# A nanobody against a helical face of an ASCH domain protein

A surface that mixes oily and charged side chains poses a double problem: a binder has to bury the nonpolar patches while leaving nearby charges either paired or in water. The site here was such a surface, a mostly helical face of an ASCH domain-containing protein from Paenibacillaceae, and the binder was a nanobody (VHH). All structures and binding outcomes below were computed predictions, and none was checked by experiment.

Target sequence: MLFKGYILEGIANSTISLAFRRWSKARVKKGSQLHTSIGLIEIMSIVIVADTEITESDVVLAGFSTRSALFKELDSFSQEGDIYRIGVSRVGADPREELRERDILTDAEWSNLLIRLGRLDRASSSGPWTSEFLKLIDKHPGVRSTELAAAIGWETEKLKLNVRKLKNLGLTISLGTGYQISPRGKALMDKF

Starting nanobody: QVQLQESGGGLVQAGGSLRLSCAASGSTYGIVFTGWYRQAPGKEREFVAAIELGGDTKYADSVKGRFTISRDNAKNTVYLQMNSLKPEDTAVYYCAVKGWFSLTKLYWGQGTQVTVSS

In silico complex, binder last:
């Protein structure tokens, strides 16, 4: 199953979440993962539909401006066989963007996050730092990294490297200047 | 609000064994470190053993090979198995915990007496 470049762009930015094919038999199944230029795309659903079941919303979510354009493309695949409505998504939205928005965690997920933070703290020759960095960023959103580093007596490049580790856990967001706490980071801070 | 309850102390002959327990109640997901410390009469409180949230353990040199720290997550309890006890191990043994948000502050239990007779 192949996609045109503009369809891949629409899948990447979440404006496209459907694909339509006419096949004599299904060529993909729910859970199939497709390697593309935008990464992995997963088949979220596959359903046989009548042409009357294709809504105007479906047309838009498939990346077409008109119903006529959709059916013209269906006819280019096959003149015979069933119409398949296929739910598609890139595997995870940008993992860092999705992770930063996950602010409702189970106790096991919180424990796993604390274990990871503990490993970062133990690996530091400057001593434990993760809770203090999150406090600093929460208190001073948008402050330059040079000023943050000076306030806590850290070398600026080392602070920036360590904040990137927190960002990779979804706890911080980089701004044009400085940083802010993410929804996930705020939930962690509010837990204690 | 974490509450710590220690148990398992007592009198034992040299070469014997005891198992200390530290039961934590309240919110335990914020605890990242649980340690055992001891204080003999006239001495400063000293580190004995610790277990971190991820399972990593640490021991004072004086107890390595004789003491084993472990955790039962279902019971929210940390154990100190003390084998090959010596009179020098006589002390009040304290459980202590650290929370992630306050990594420099220990929260202490009340202590349990261990006495090793010769």

Residues are numbered sequentially along each chain, without an antibody numbering scheme. Each variant carried a mutation in the nanobody and was compared with the template, meaning the best design up to that point. The first template was the starting nanobody, which could not be placed on the target with confidence.

## CDR1 and CDR2 along the target helix

L53W put a large aromatic ring in place of the binder's Leu53 in CDR2, whose contacts were still unknown. The complex with this variant was predicted to be less tight than with the template. Its placement also remained uncertain, so no contacts could explain the result.

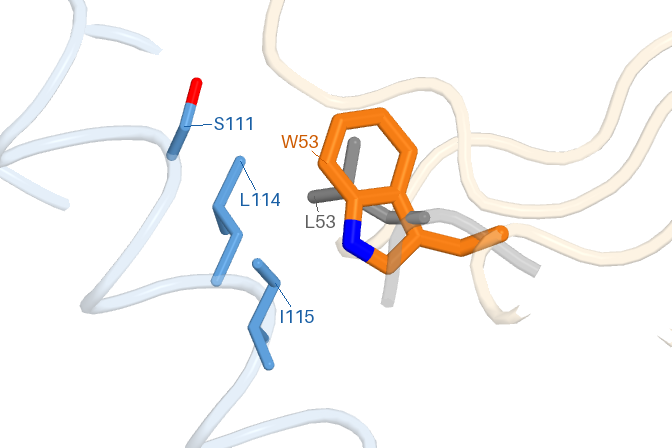
L53W beside target Ser111, Leu114 and Ile115, with the old side chain in gray, the new one in orange and the target's residues in blue. Throughout, dashed lines are the polar contacts of just the one model drawn; a bond that most other predictions lack is treated as absent in the text.

Y29L replaced Tyr29 in CDR1, which likewise had no reliable contacts. With this mutation, the binder's predicted hold tightened. A credible pose emerged, with Leu29 resting against the target's Asp107, Trp110 and Phe192. A compact aliphatic side chain probably fitted beside those aromatic rings more easily than tyrosine did. This variant became the template.

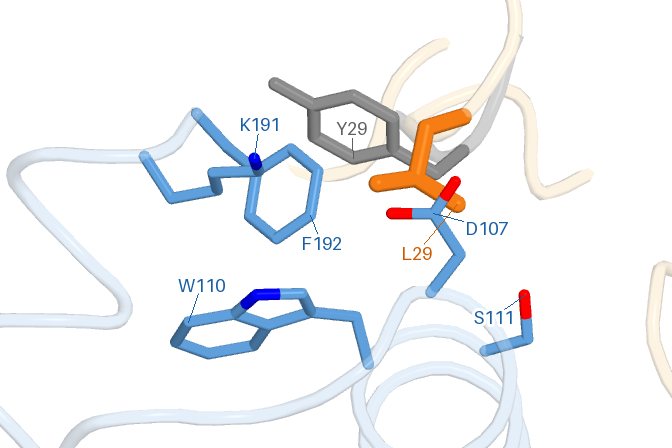
Y29L with target Asp107, Trp110, Ser111, Lys191 and Phe192.

G30L added a side chain at the neighbouring Gly30, which only grazed the target's Leu114 and Phe192. In this binder, the mutation sharply reduced predicted binding, and the pose became uncertain again. Despite the nonpolar surroundings, there may have been no room for leucine, or the loop may have needed glycine's backbone freedom.

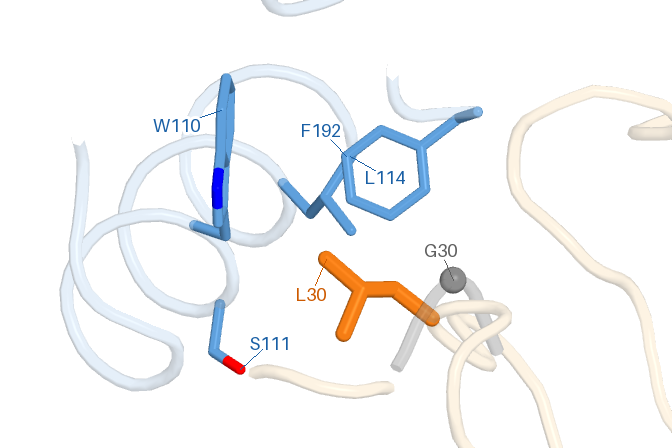
G30L laid onto the earlier design's pose, with target Trp110, Ser111, Leu114 and Phe192.

L53E introduced an acid at Leu53, which now lay against the target's Ser111, Leu114 and Ile115. Next to the template, this variant was predicted to bind far worse. No dependable pose was found. A carboxylate on that largely nonpolar patch would probably have shed water without gaining a countercharge.

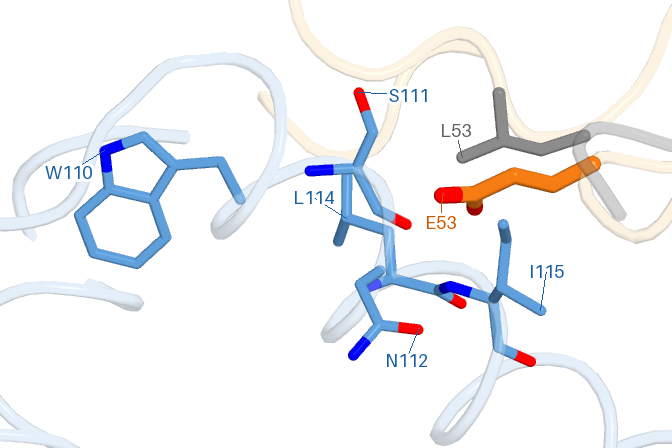
L53E laid onto the earlier design's pose, with target Trp110, Ser111, Asn112, Leu114 and Ile115.

## CDR3 and the tip of CDR2

F101S removed the ring of Phe101 in CDR3, which had contacted the target's Ser131, Lys135, Met189 and Phe192. The resulting complex was predicted to be tighter than the template's. Ser101 gave up that packing and made a backbone hydrogen bond to Lys135. The contacts did not fully explain the gain, though the smaller residue may have let the loop settle more comfortably. F101S joined Y29L in the template.

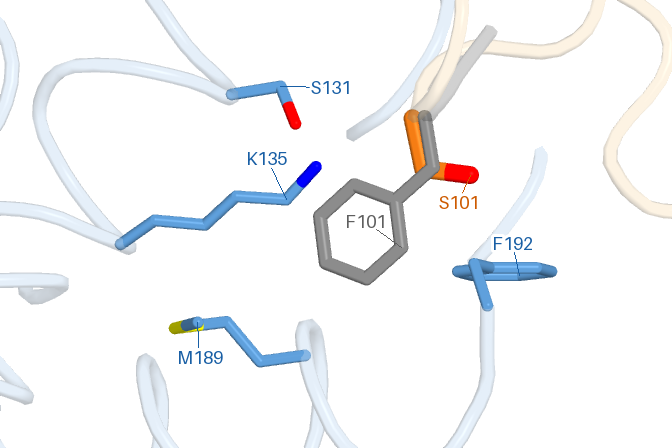
F101S with target Ser131, Lys135, Met189 and Phe192.

G54F placed a ring at Gly54 in CDR2, previously in faint contact with the target's Ile115. The binder's modelled hold loosened. Phe54 lay against the target's Ile115, Gly118, Arg119 and Arg122, and the binder's Trp100 gained a backbone hydrogen bond to target Ser131. However, the binder's Glu52 lost its packing and salt bridge with Arg122, and Leu29 lost touch with Trp110. Accommodating the ring apparently cost more than its new contacts returned.

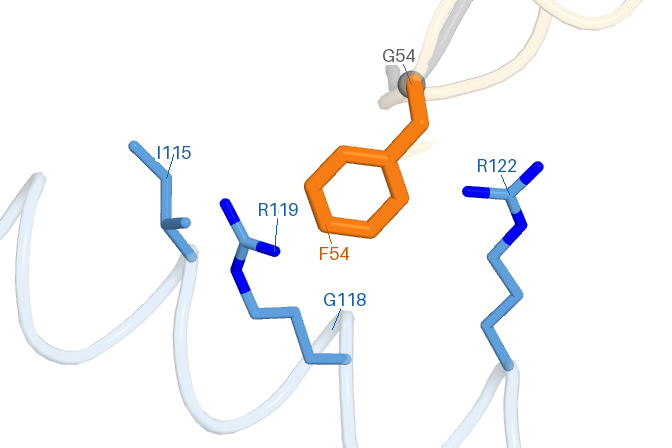
G54F with target Ile115, Gly118, Arg119 and Arg122, the old binder laid onto the new pose.

L53G stripped the side chain from Leu53, which in this template touched the target's Leu114 and Ile115. The mutation greatly reduced predicted binding and left the nanobody without a reliable placement. Since glycine added neither charge nor bulk, the result suggested that the leucine's nonpolar contact was itself important.

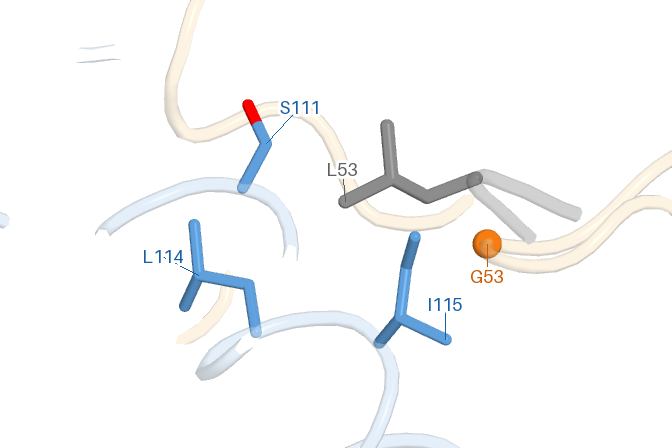
L53G with target Ser111, Leu114 and Ile115.

L53I exchanged the same leucine, still against Leu114 and Ile115, for its isomer. This variant was predicted to bind about as well as the template. Ile53 touched the same target residues, suggesting that size and hydrophobicity mattered more than the position of the branch. The template kept leucine.

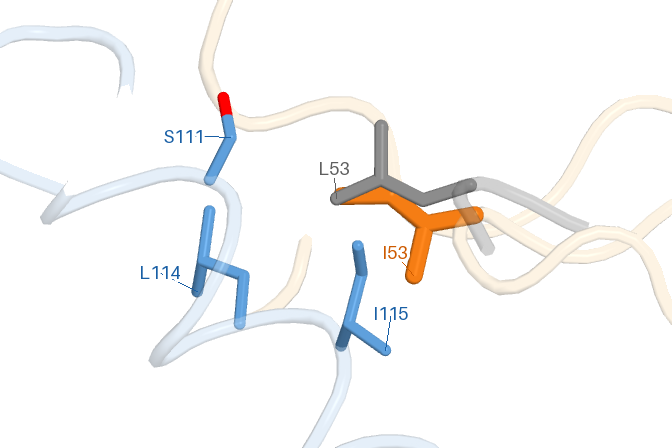
L53I with target Ser111, Leu114 and Ile115.

L103P changed Leu103 in CDR3, which sat against Pro128 in a loop of the target. The modelled complex was tighter than the template's. Pro103 kept that contact, and the binder's Trp100 gained a backbone hydrogen bond to target Ser131. Proline restricts the backbone and may have held CDR3 in a suitable shape. The same bond had appeared with G54F, so it did not guarantee an improvement by itself. L103P was carried forward.

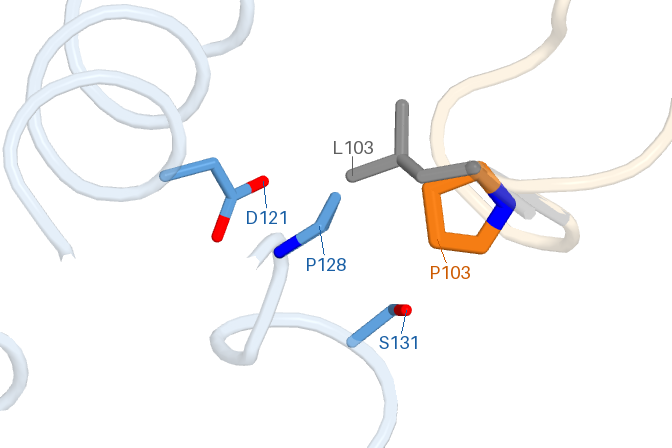
L103P with target Asp121, Pro128 and Ser131.

## CDR1 beside Trp110 and Phe192

L29R brought a positive charge to Leu29, which contacted the target's Asp107, Trp110 and Phe192. The binder's predicted hold loosened. Arg29 formed a salt bridge with Asp107 and lay against Lys191 and Phe192, but it no longer touched Trp110. The lost packing and the like charge of the target's Lys191 probably outweighed the new ion pair.

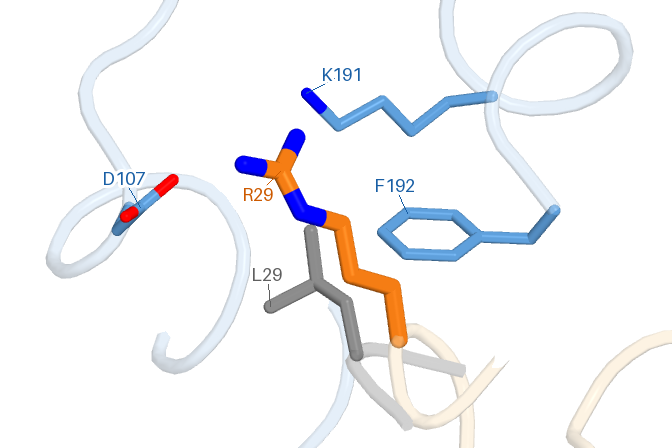
L29R with target Asp107, Lys191 and Phe192, the old binder laid onto the new pose.

G30N tested a small polar side chain at Gly30, again only brushing the target's Leu114 and Phe192. The mutation reduced predicted binding. Both Asn30 and the binder's Ser101 settled against Phe192, but Leu29 lost its contact with Trp110. Even a modest side chain seemed to disturb the seating of its neighbour.

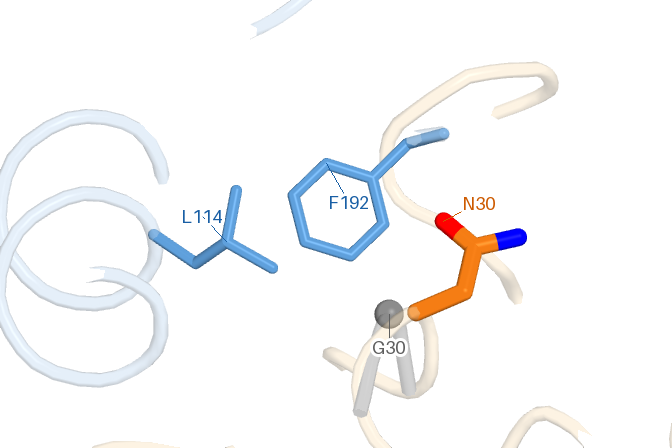
G30N with target Leu114 and Phe192.

L29E tried a negative charge at Leu29, with its contacts to Asp107, Trp110 and Phe192. Next to the template, this variant was predicted to bind far worse. The pose shifted, and Glu29 paired with the target's Lys191 while lying close to the like-charged Asp107. This mirrored the arginine variant: with an acid and a base flanking the position, either charge apparently met repulsion and sacrificed nonpolar packing.

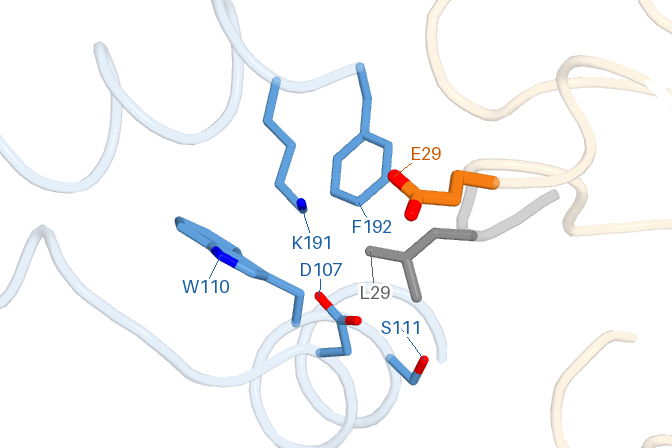
L29E with target Asp107, Trp110, Ser111, Lys191 and Phe192.

G30M put a long, flexible side chain at Gly30, which had scarcely met the target's Leu114 and Phe192. The complex was predicted to be much less tight than the template's. Met30 only skimmed Phe192, and although the binder's Leu53 picked up target Ser111, Leu29 again came away from Trp110. Leucine, asparagine and methionine had all fared worse than glycine, pointing to a constraint of space or backbone shape.

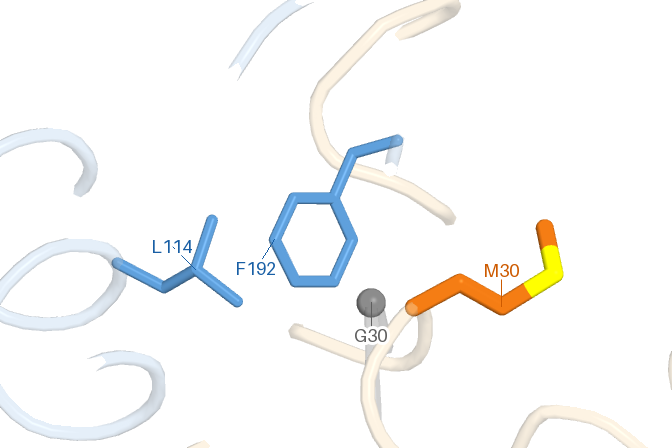
G30M with target Leu114 and Phe192.

## The charged margins at Arg122 and Asp107

D56F replaced Asp56 in CDR2, which formed a salt bridge with the target's Arg122. With this mutation, the binder's predicted hold tightened. Phe56 lay against Arg122, while the binder's Trp100 lost contact with target Phe192. An aromatic ring can cover an arginine's aliphatic stem or make a cation–π interaction with its charged end. Because the binder's Glu52 still paired with Arg122, the ring probably offered more than a second acid had. D56F entered the template.

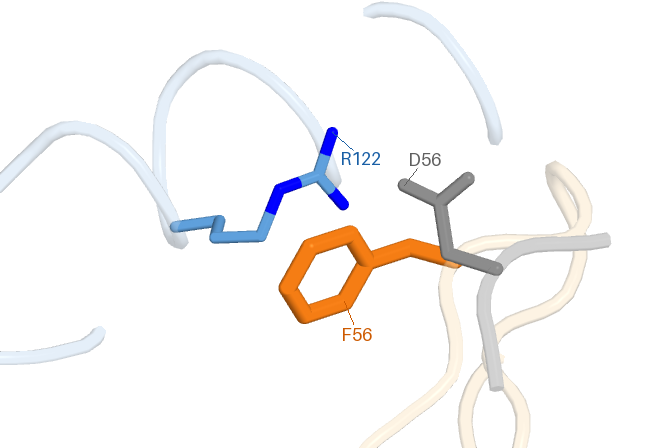
D56F with target Arg122.

L29Y restored the original tyrosine in place of Leu29, which still touched the target's Asp107, Trp110 and Phe192. In this binder, the reversal reduced predicted binding. Tyr29 hydrogen-bonded to Asp107 and lay against Lys191 and Phe192, and the binder's Trp100 regained Phe192. Like arginine and glutamate, however, tyrosine missed Trp110, which supported the inference that this contact underlay leucine's advantage.

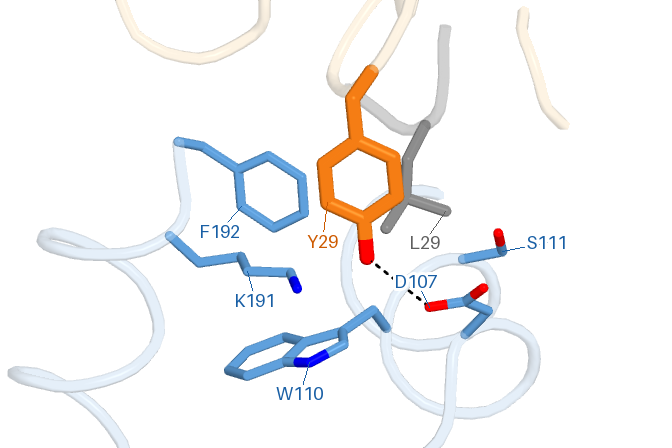
L29Y with target Asp107, Trp110, Ser111, Lys191 and Phe192.

## The assembled interface

The best design was Y29L+D56F+F101S+L103P. It was predicted to bind far better than the starting nanobody, and its interface was modelled with confidence.

Final nanobody: QVQLQESGGGLVQAGGSLRLSCAASGSTLGIVFTGWYRQAPGKEREFVAAIELGGFTKYADSVKGRFTISRDNAKNTVYLQMNSLKPEDTAVYYCAVKGWSSPTKLYWGQGTQVTVSS

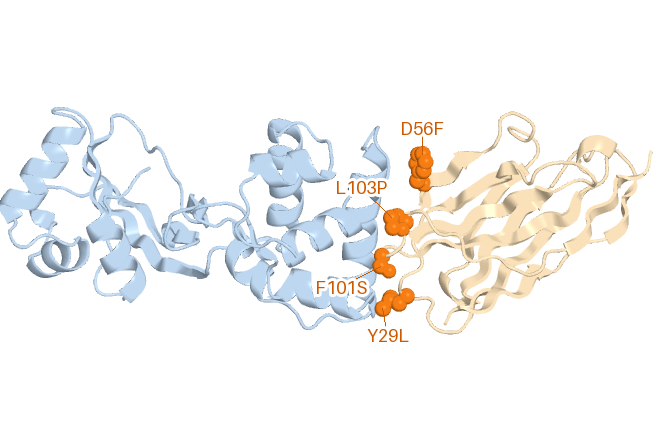
The whole final complex, with the target in pale blue, the binder in pale orange and the side chains that differ from the start as orange spheres.

In the final model, the binder's Trp100 made the broadest contact, lying against the target's Leu114, Leu117, Ser131, Leu134, Leu188 and Met189, with a hydrogen bond to Thr130 and a backbone one to Ser131. The binder's Val32 also touched Leu114. Neither these residues nor Glu52 were mutated, so their importance was inferred from the structures.

The predictions favored medium-sized aliphatic side chains on the target's nonpolar patches: leucine at binder position 29 against Trp110 and Phe192, and leucine or isoleucine at 53 against Leu114 and Ile115. At the target's Arg122 they favored an aromatic ring at 56 alongside the acid at 52. In CDR3, beside the large Trp100, they preferred a small serine at 101 near target Lys135 and proline at 103 against Pro128.

They disfavored a charge or tyrosine at 29, tryptophan, glutamate or glycine at 53, a bulky ring at 54, and every side chain tried in place of Gly30. New salt bridges and hydrogen bonds did not make up for the loss in any variant where position 29 came away from the target's Trp110.